Binding a bacterial DUF1330 domain-containing protein with a minibinder

How does a binder grip a surface that offers so few large side chains? This site on a bacterial DUF1330 domain-containing protein is mostly helical and rich in alanine and proline, with some larger hydrophobic and polar residues among them. A 71-residue minibinder has to match that surface in both shape and chemistry. All structures and outcomes here are predictions from a structural model, plausible but untested by experiment.

Target sequence: MKPKGTLWIAAFAALVVPMRVAHPQPSPTATAPAYYISEFELTDAEGIKPYSAAVESTFTPFGGRYVVRGGQAKSLEGDATKRVVIIAFPSFEQAQGWYDSPAYRAIQPIRHRSAKSRVYIVEGLRPEPN

Starting binder sequence: NNAEEIAKLTPEEKRKKLEFLLKQIESYIPILIILKKHGMGPETEIGQEAIREKAKTEAEAAEVERQLAAQ

In silico complex, binder last:
Amino acid sequence: MKPKGTLWIAAFAALVVPMRVAHPQPSPTATAPAYYISEFELTDAEGIKPYSAAVESTFTPFGGRYVVRGGQAKSLEGDATKRVVIIAFPSFEQAQGWYDSPAYRAIQPIRHRSAKSRVYIVEGLRPEPN
Amino acid sequence: NNAEEIAKLTPEEKRKKLEFLLKQIESYIPILIILKKHGMGPETEIGQEAIREKAKTEAEAAEVERQLAAQ
């Protein structure tokens, strides 16, 4: 976790709160979502189980949700794709806050010793205003 | 340090921080249960780290509460 969550609480509030204009114009106050992407290969299928069971509890407080969880992957061009997990977050700051969170860091070593992974966060497209 | 950083927050920011910290503390409950179920309880380094981090989060929440009560 970032130092105590002051940062991610402030970032969350700042991203959600600043808003409102008075007349009918697009309202681009909505924050762009972000996606944590894990490309992984299990080296210990039994050893990963505690991580797989606990990880959702670590990202739920940050608004995270699975959108891909190891479903079929078909390589079309380039290097062969490994298995993939994608977790969506309401913002880049929430995804980063989760990755740095003490709860996630406590279980992260389980993944490190049970899988080879390449992990990163990408910013998504901002939702269109109504 | 934590107390000094918390002191810089407005009361509204402190209340939002407290709400978030309480949700984090709650999330440790299923994590610790799952870890213990898989043999990663307090006897292991991973279990001890999770317990220590929960306690730090509880201490931070208590400090925010203390400062809000002093306003």
């Amino acid at each position: 976790m970032k130092p105590k969550g002051t940062l991610w609480i402030a970032a969350f509030a700042a991203l959600v709160v600043p808003m409102r204009v008075a007349h009918p114009q697009p309202s681009p106050t909505a924050t762009a979502p972000a996606y944590y992407i894990s490309e992984f290969e299990l080296t210990d299928a039994e050893g990963i189980k505690p991580y797989s069971a606990a990880v959702e509890s670590t990202f739920t407080p940050f608004g995270g949700r699975y959108v891909v969880r190891g479903g079929q992957a078909k390589s079309l061009e380039g290097d062969a794709t490994k298995r993939v997990v994608i977790i969506a977050f309401p913002s880049f700051e929430q995804a980063q806050g989760w990755y740095d969170s003490p709860a996630y860091r406590a279980i992260q070593p389980i993944r490190h010793r049970s899988a080879k992974s390449r992990v990163y966060i990408v910013e998504g497209l901002r939702p269109e205003p109504n | 340090n934590n107390a000094e950083e918390i002191a810089k927050l407005t009361p509204e920011e402190k209340r939002k921080k407290l709400e978030f910290l309480l949700k984090q503390i709650e999330s440790y409950i299923p994590i610790l249960i799952i870890l213990k179920k898989h043999g990663m309880g307090p006897e292991t380094e991973i279990g001890q780290e999770a317990i220590r981090e929960k306690a730090k989060t509880e201490a931070e929440a208590a400090e925010v509460e203390r400062q809000l009560a002093a306003q």

The binder's second helix runs from target P61 and F62 to target K49 and P50, while its third helix lies against target P102, A106 and I110. Residues belong to the binder unless marked as the target's. Each variant is made from, and compared with, the reference: the best design so far, initially the starting one.

1. F20→Y adds a hydroxyl to a helix 2 ring that rests against target F62. Which is predicted to bind more strongly, variant or reference? The reference is. The variant has no reliable placement on the target, so its contacts are unknown. One inference is that a polar hydroxyl is costly to bury beside a hydrophobic ring.

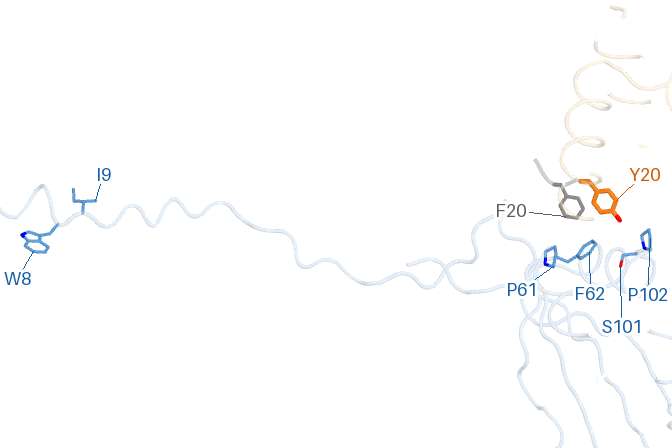
F20→Y near target P61 and F62, with the old side chain in gray, the new one in orange and target residues in blue. In every panel, a dashed line is a polar contact in that particular model; the discussion ignores those that don't recur across predictions.

2. Q24→F puts a ring where glutamine grazes target F62 and S101, and I34→V shortens a side chain lying on target A53 and A54. Is this helix 2 pair a predicted gain, a loss, or neutral? A large loss, with no dependable bound structure. The ring may crowd its neighbors, or valine may fall short of the alanines, but the two effects cannot be separated.

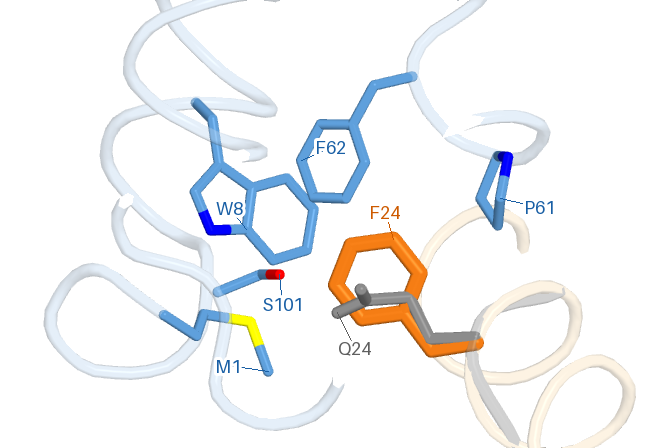
Q24→F near target P61, F62 and S101, with the variant overlaid on the reference's pose.

3. F20→R replaces the ring against target F62 with a charged chain, while I34→M offers target A53 and A54 an unbranched partner. Would the pair be a gain or a loss for modelled binding? A loss. How the variant would sit is uncertain. Giving up aromatic packing and adding flexibility at position 34 are both possible costs.

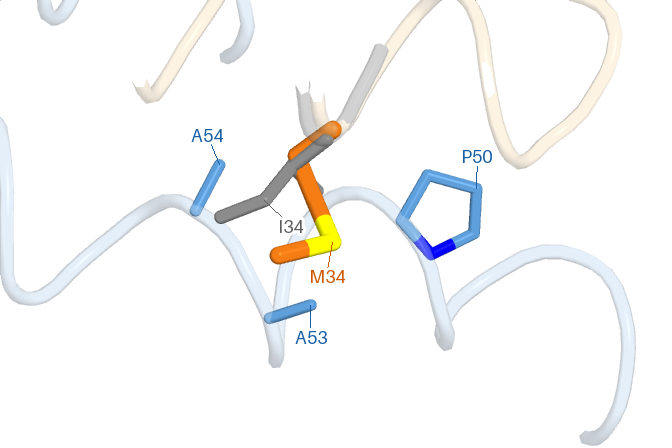
I34→M beside target P50, A53 and A54.

4. H38, late in helix 2, lies against target K49 and P50. Should H38→L be expected to gain binding? No, it is predicted to lose heavily, and no clear docking emerges. Histidine's flat, polar ring may suit a proline and lysine in a way that a branched hydrocarbon cannot.

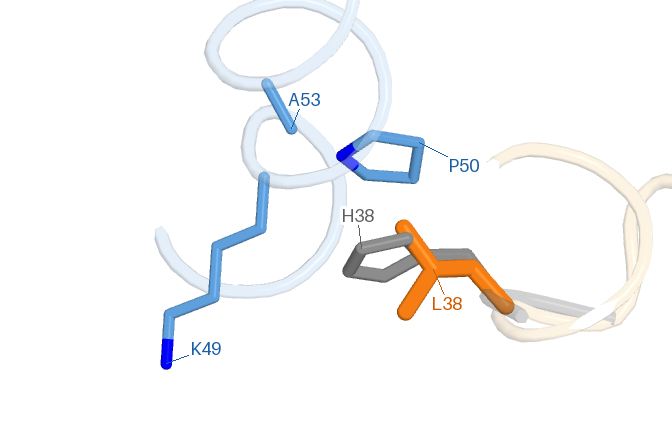
H38→L near target K49, P50 and A53, with the variant placed on the reference's pose.

5. H38→E puts a negative charge in place of that same ring next to target K49 and P50. Which ranks higher for predicted binding, this variant or the reference? The reference. A salt bridge to the lysine is conceivable, but there is no trustworthy complex to show one. Glutamate probably covers the proline less well, and it is costly to remove from water.

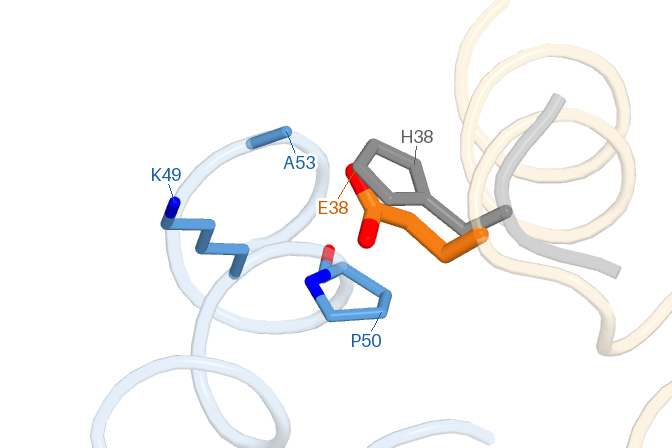
H38→E near target K49, P50 and A53, with the variant superposed on the reference's pose.

6. K16→A trims a helix 2 residue with no lasting target contact, and L35→Q makes the side chain touching target I107 polar. Does the prediction read as gain, loss, or neutral? Loss, by a wide margin, and the binding geometry is unresolved. An amide facing isoleucine is the likelier culprit, though neither swap is tested alone.

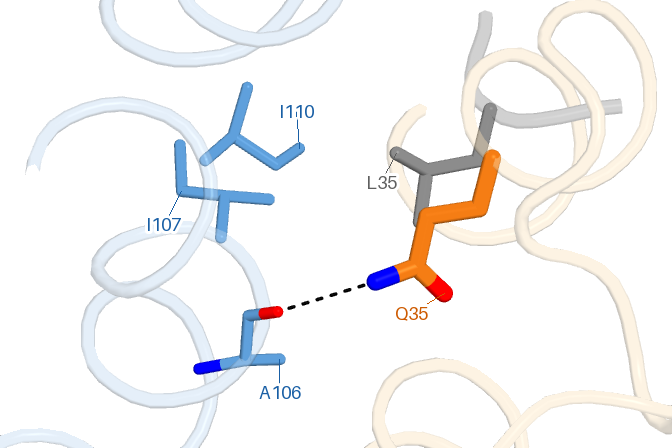
L35→Q beside target A106, I107 and I110.

7. I31→T places a smaller, polar residue where mid-helix isoleucine meets target S57 and T58, and H38→Q replaces the ring on target K49 and P50. Would computed binding rise or fall? It falls. The variant finds no convincing seat. Threonine offers less nonpolar surface and glutamine lacks a ring, so either could loosen the fit.

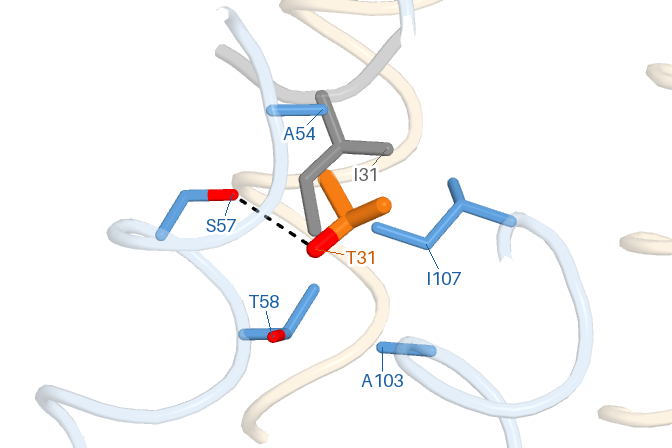
I31→T among target A54, S57, T58, A103 and I107.

8. F20→W enlarges the ring that meets target F62. Should this count as a predicted gain of binding? No, it counts as a loss, and its contacts cannot be assigned. Since tyrosine also fares worse, being aromatic seems insufficient here: phenylalanine's compact, wholly nonpolar ring may be what fits.

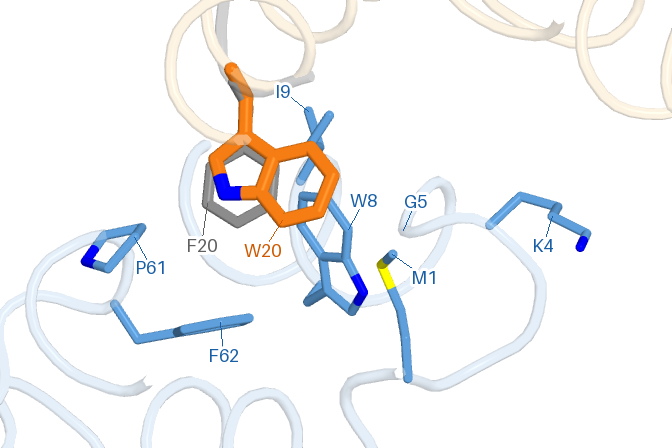
F20→W near target W8, I9, P61 and F62, with the variant overlaid on the reference's pose.

9. I34→F and H38→F put phenyl rings at the positions touching target A53 and A54, and target K49 and P50, respectively. Which is expected to hold the target more tightly, variant or reference? The reference is, and the variant's orientation is unsettled. Extra hydrophobic bulk may not match these surfaces, although neither ring can be blamed individually.

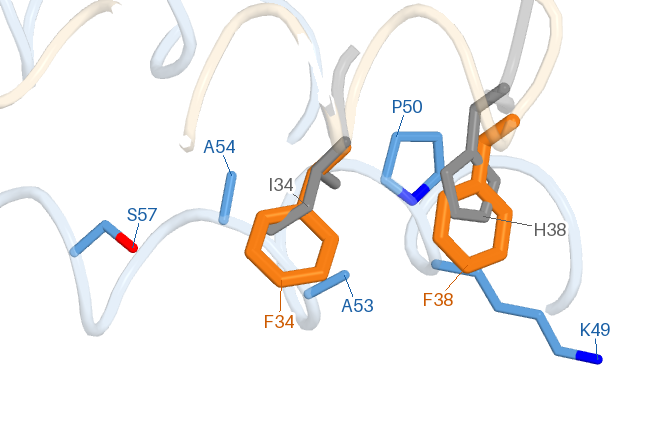
H38→F and I34→F alongside target K49, P50, A53, A54 and S57.

10. Q24→L exchanges the amide that skims target F62 and S101 for a hydrocarbon of similar size. Is the modelled effect gain, loss, or neutral? Gain. L24 settles against target P61 and F62, probably because a medium-sized nonpolar side chain complements these two loop rings without burying polar atoms. This variant becomes the reference.

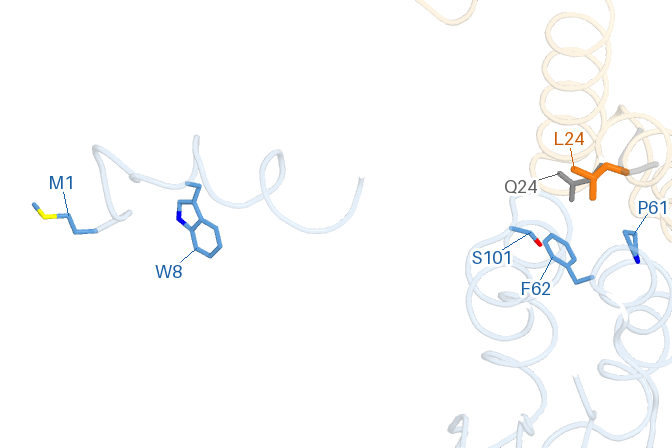
Q24→L beside target P61, F62 and S101.

11. Y28, in helix 2, leans on target A103 and hydrogen-bonds to its backbone. Would Y28→R be a gain or a loss for predicted binding? A loss. R28 still touches target A103, and I31 picks up target A54, but the hydrogen bond is gone. A flexible, charged chain is presumably a poorer cover for alanine than a rigid ring.

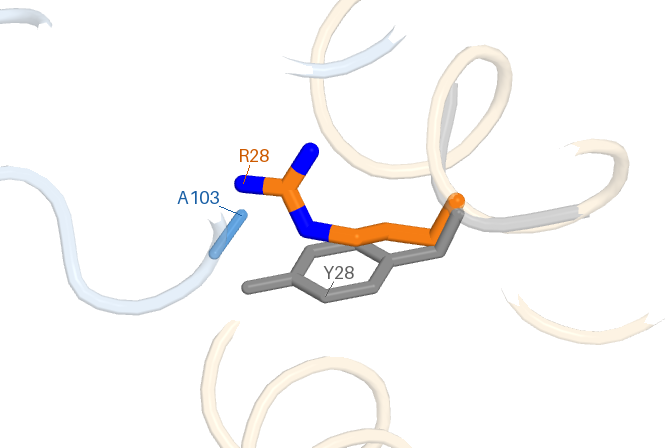
Y28→R at target A103, with the earlier binder overlaid on the new pose.

12. I34→L moves a branch in the side chain resting on target A53 and A54 without changing its size. Should it be considered a gain in computed binding? No, it is a large loss, leaving no well-defined complex. The two residues are similarly hydrophobic, so the likely issue is shape: isoleucine's branch near the backbone may fit the alanines closely.

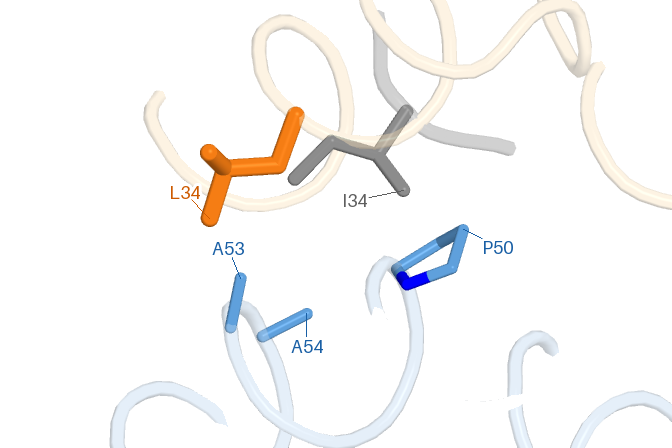
I34→L facing target P50, A53 and A54.

13. P30→K replaces a proline within helix 2 that contacts target S57. Which binds more strongly in the model, variant or reference? The variant appears stronger. K30 only brushes target S57, while S27 gains a hydrogen bond to that residue's backbone and leaves target P61, and L35 parts from target I107. Proline cannot donate a helical hydrogen bond, so replacing it may let the helix sit more favorably. The reference now carries L24 and K30.

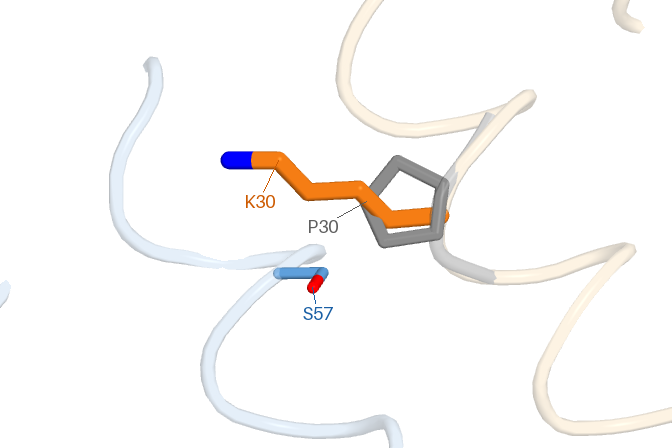
P30→K next to target S57.

14. L24→I shifts the branch of the side chain nestled against target P61 and F62. Is the expected result gain, loss, or neutral? Loss. I24 touches the same partners, so the contacts do not explain the result. Leucine's shape or greater preference for helices might.

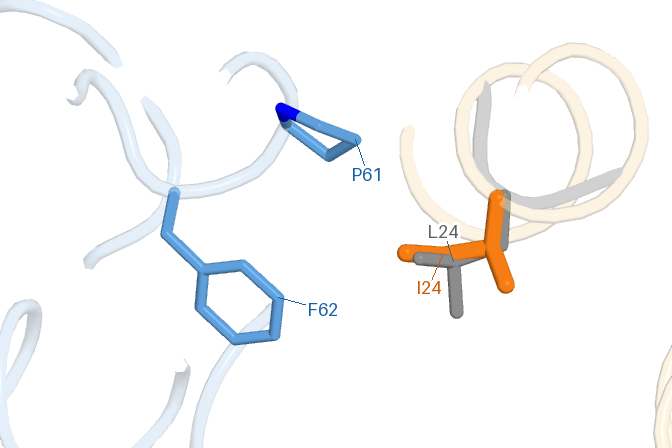
L24→I at target P61 and F62, with the earlier binder superposed on the new pose.

15. Y28→I removes the ring and hydroxyl that engage target A103. Would predicted binding gain or lose? It loses. I28 keeps contact with target A103 but makes no hydrogen bond, and the binder shifts, with I31 leaving target S57 and reaching target A103. Taken with the arginine result, this suggests that tyrosine helps set the helix's position.

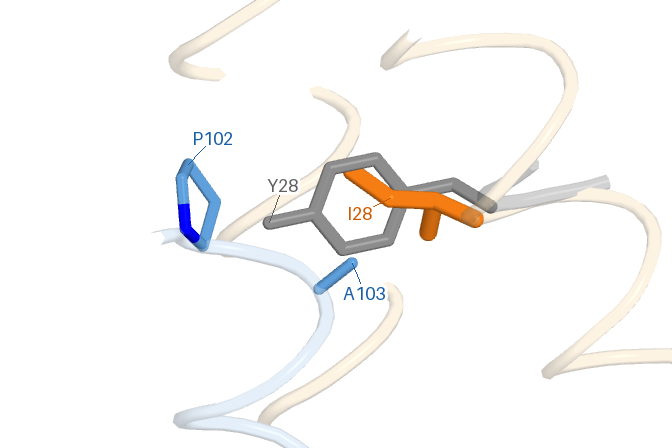
Y28→I near target P102 and A103, with the earlier binder placed on the new pose.

16. E53→R reverses the charge of a helix 3 residue that rests on target P102. Is this a gain-of-binding variant in the prediction? No, it loses binding there. R53 hydrogen-bonds to the backbone of target P102 and touches target P102, R105 and A106, so the richer contacts do not account for the drop. Repulsion from the positive target R105 could outweigh them.

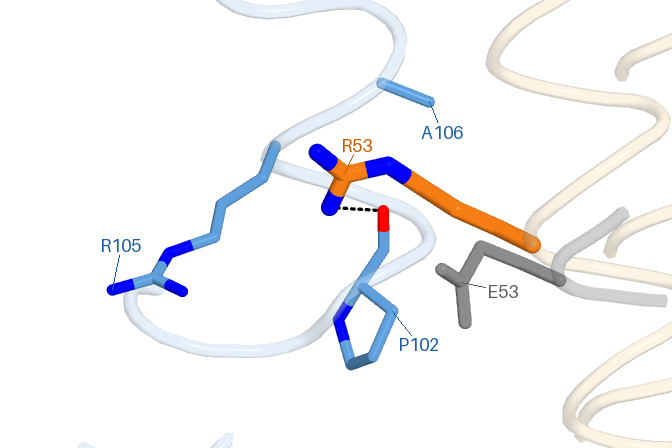
E53→R beside target P102, R105 and A106.

17. K23→A shortens a helix 2 lysine that hardly reaches target P61. Which has the stronger computed binding, variant or reference? The reference. A23 sits against target P61, but I31 loses target S57. A small repositioning may trade a useful contact for a lesser one, though the missing charge could also matter.

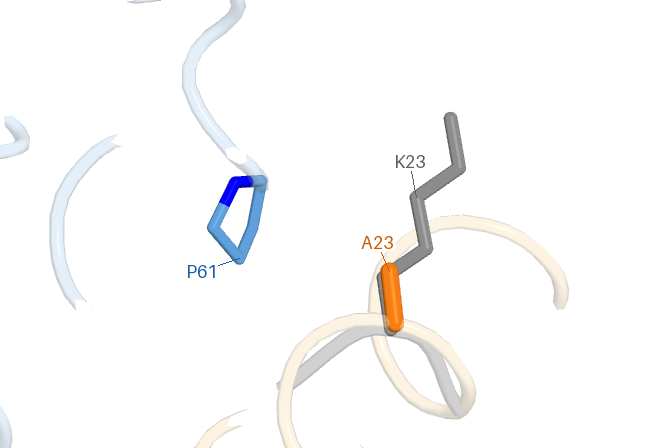
K23→A next to target P61.

18. F20→L removes the ring that now meets both target P61 and F62, and I34→L reshapes the contact with target A53 and A54. Is the pair predicted to be a gain, a loss, or neutral? A large loss. L20 merely grazes target P61, L34 stays on both alanines, and I31 leaves target S57. I34→L alone is very costly in an earlier reference, so it probably contributes, and the reduced packing at position 20 may add to the damage.

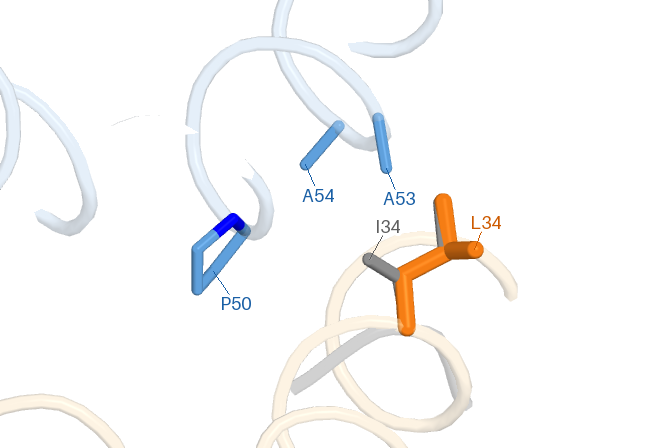
I34→L against target P50, A53 and A54.

19. S27→A removes the hydroxyl from a residue hydrogen-bonded to the backbone of target S57, and A50→L lengthens a helix 3 residue with no persistent target contact. Would the pair be a gain or a loss for modelled binding? A large gain. A27 lies against target P61, L50 reaches target A106, and L35 meets target P50, while the hydrogen bonds from positions 27 and 28 disappear. Better nonpolar packing plausibly outweighs those bonds, but neither swap can be credited alone. Both are kept.

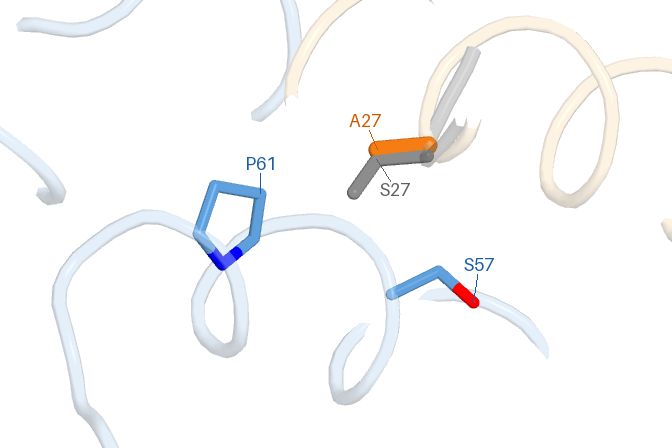
S27→A near target S57 and P61, with the earlier binder overlaid on the new pose.

The best design overall carries Q24→L, S27→A, P30→K and A50→L. It is predicted to bind far better than the start, with a confidently modelled interface.

Its sequence: NNAEEIAKLTPEEKRKKLEFLLKLIEAYIKILIILKKHGMGPETEIGQELIREKAKTEAEAAEVERQLAAQ

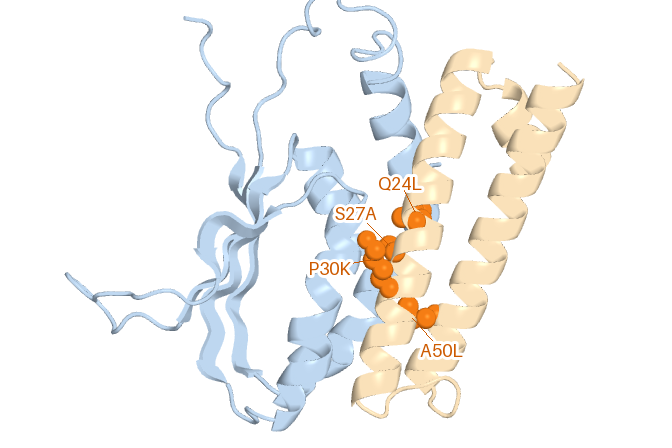
The whole final complex, with the target in pale blue, the binder in pale orange and side chains that differ from the start as orange spheres.

What does this target want from a binder? The predictions favor closely fitted, largely nonpolar packing. At the loop holding target P61 and F62, they prefer phenylalanine at position 20 and leucine at 24, with a small A27 alongside. In the best design, F20 and K17 also touch target F12. Further along helix 2, they favor tyrosine at 28 over target A103, even though its hydrogen bond does not persist, isoleucine at 34 over target A53 and A54, and histidine at 38 beside target K49 and P50. Hydrophobic I31 and L35 complete this face, although their polar replacements are tested only in pairs. Lysine is preferred to proline at 30 and to alanine at 23.

Beyond helix 2, M40 and I46 cover target I110, though neither is varied. L50, favored jointly with A27, reaches target A106, and glutamate suits position 53 at target P102.

The predictions argue against enlarging the ring at 20, removing the rings at 28 and 38, placing arginine at 53 near target R105, or treating leucine and isoleucine as interchangeable at 24 and 34. On this surface they appear to reward the fit of a side chain more than its bulk or an extra hydrogen bond.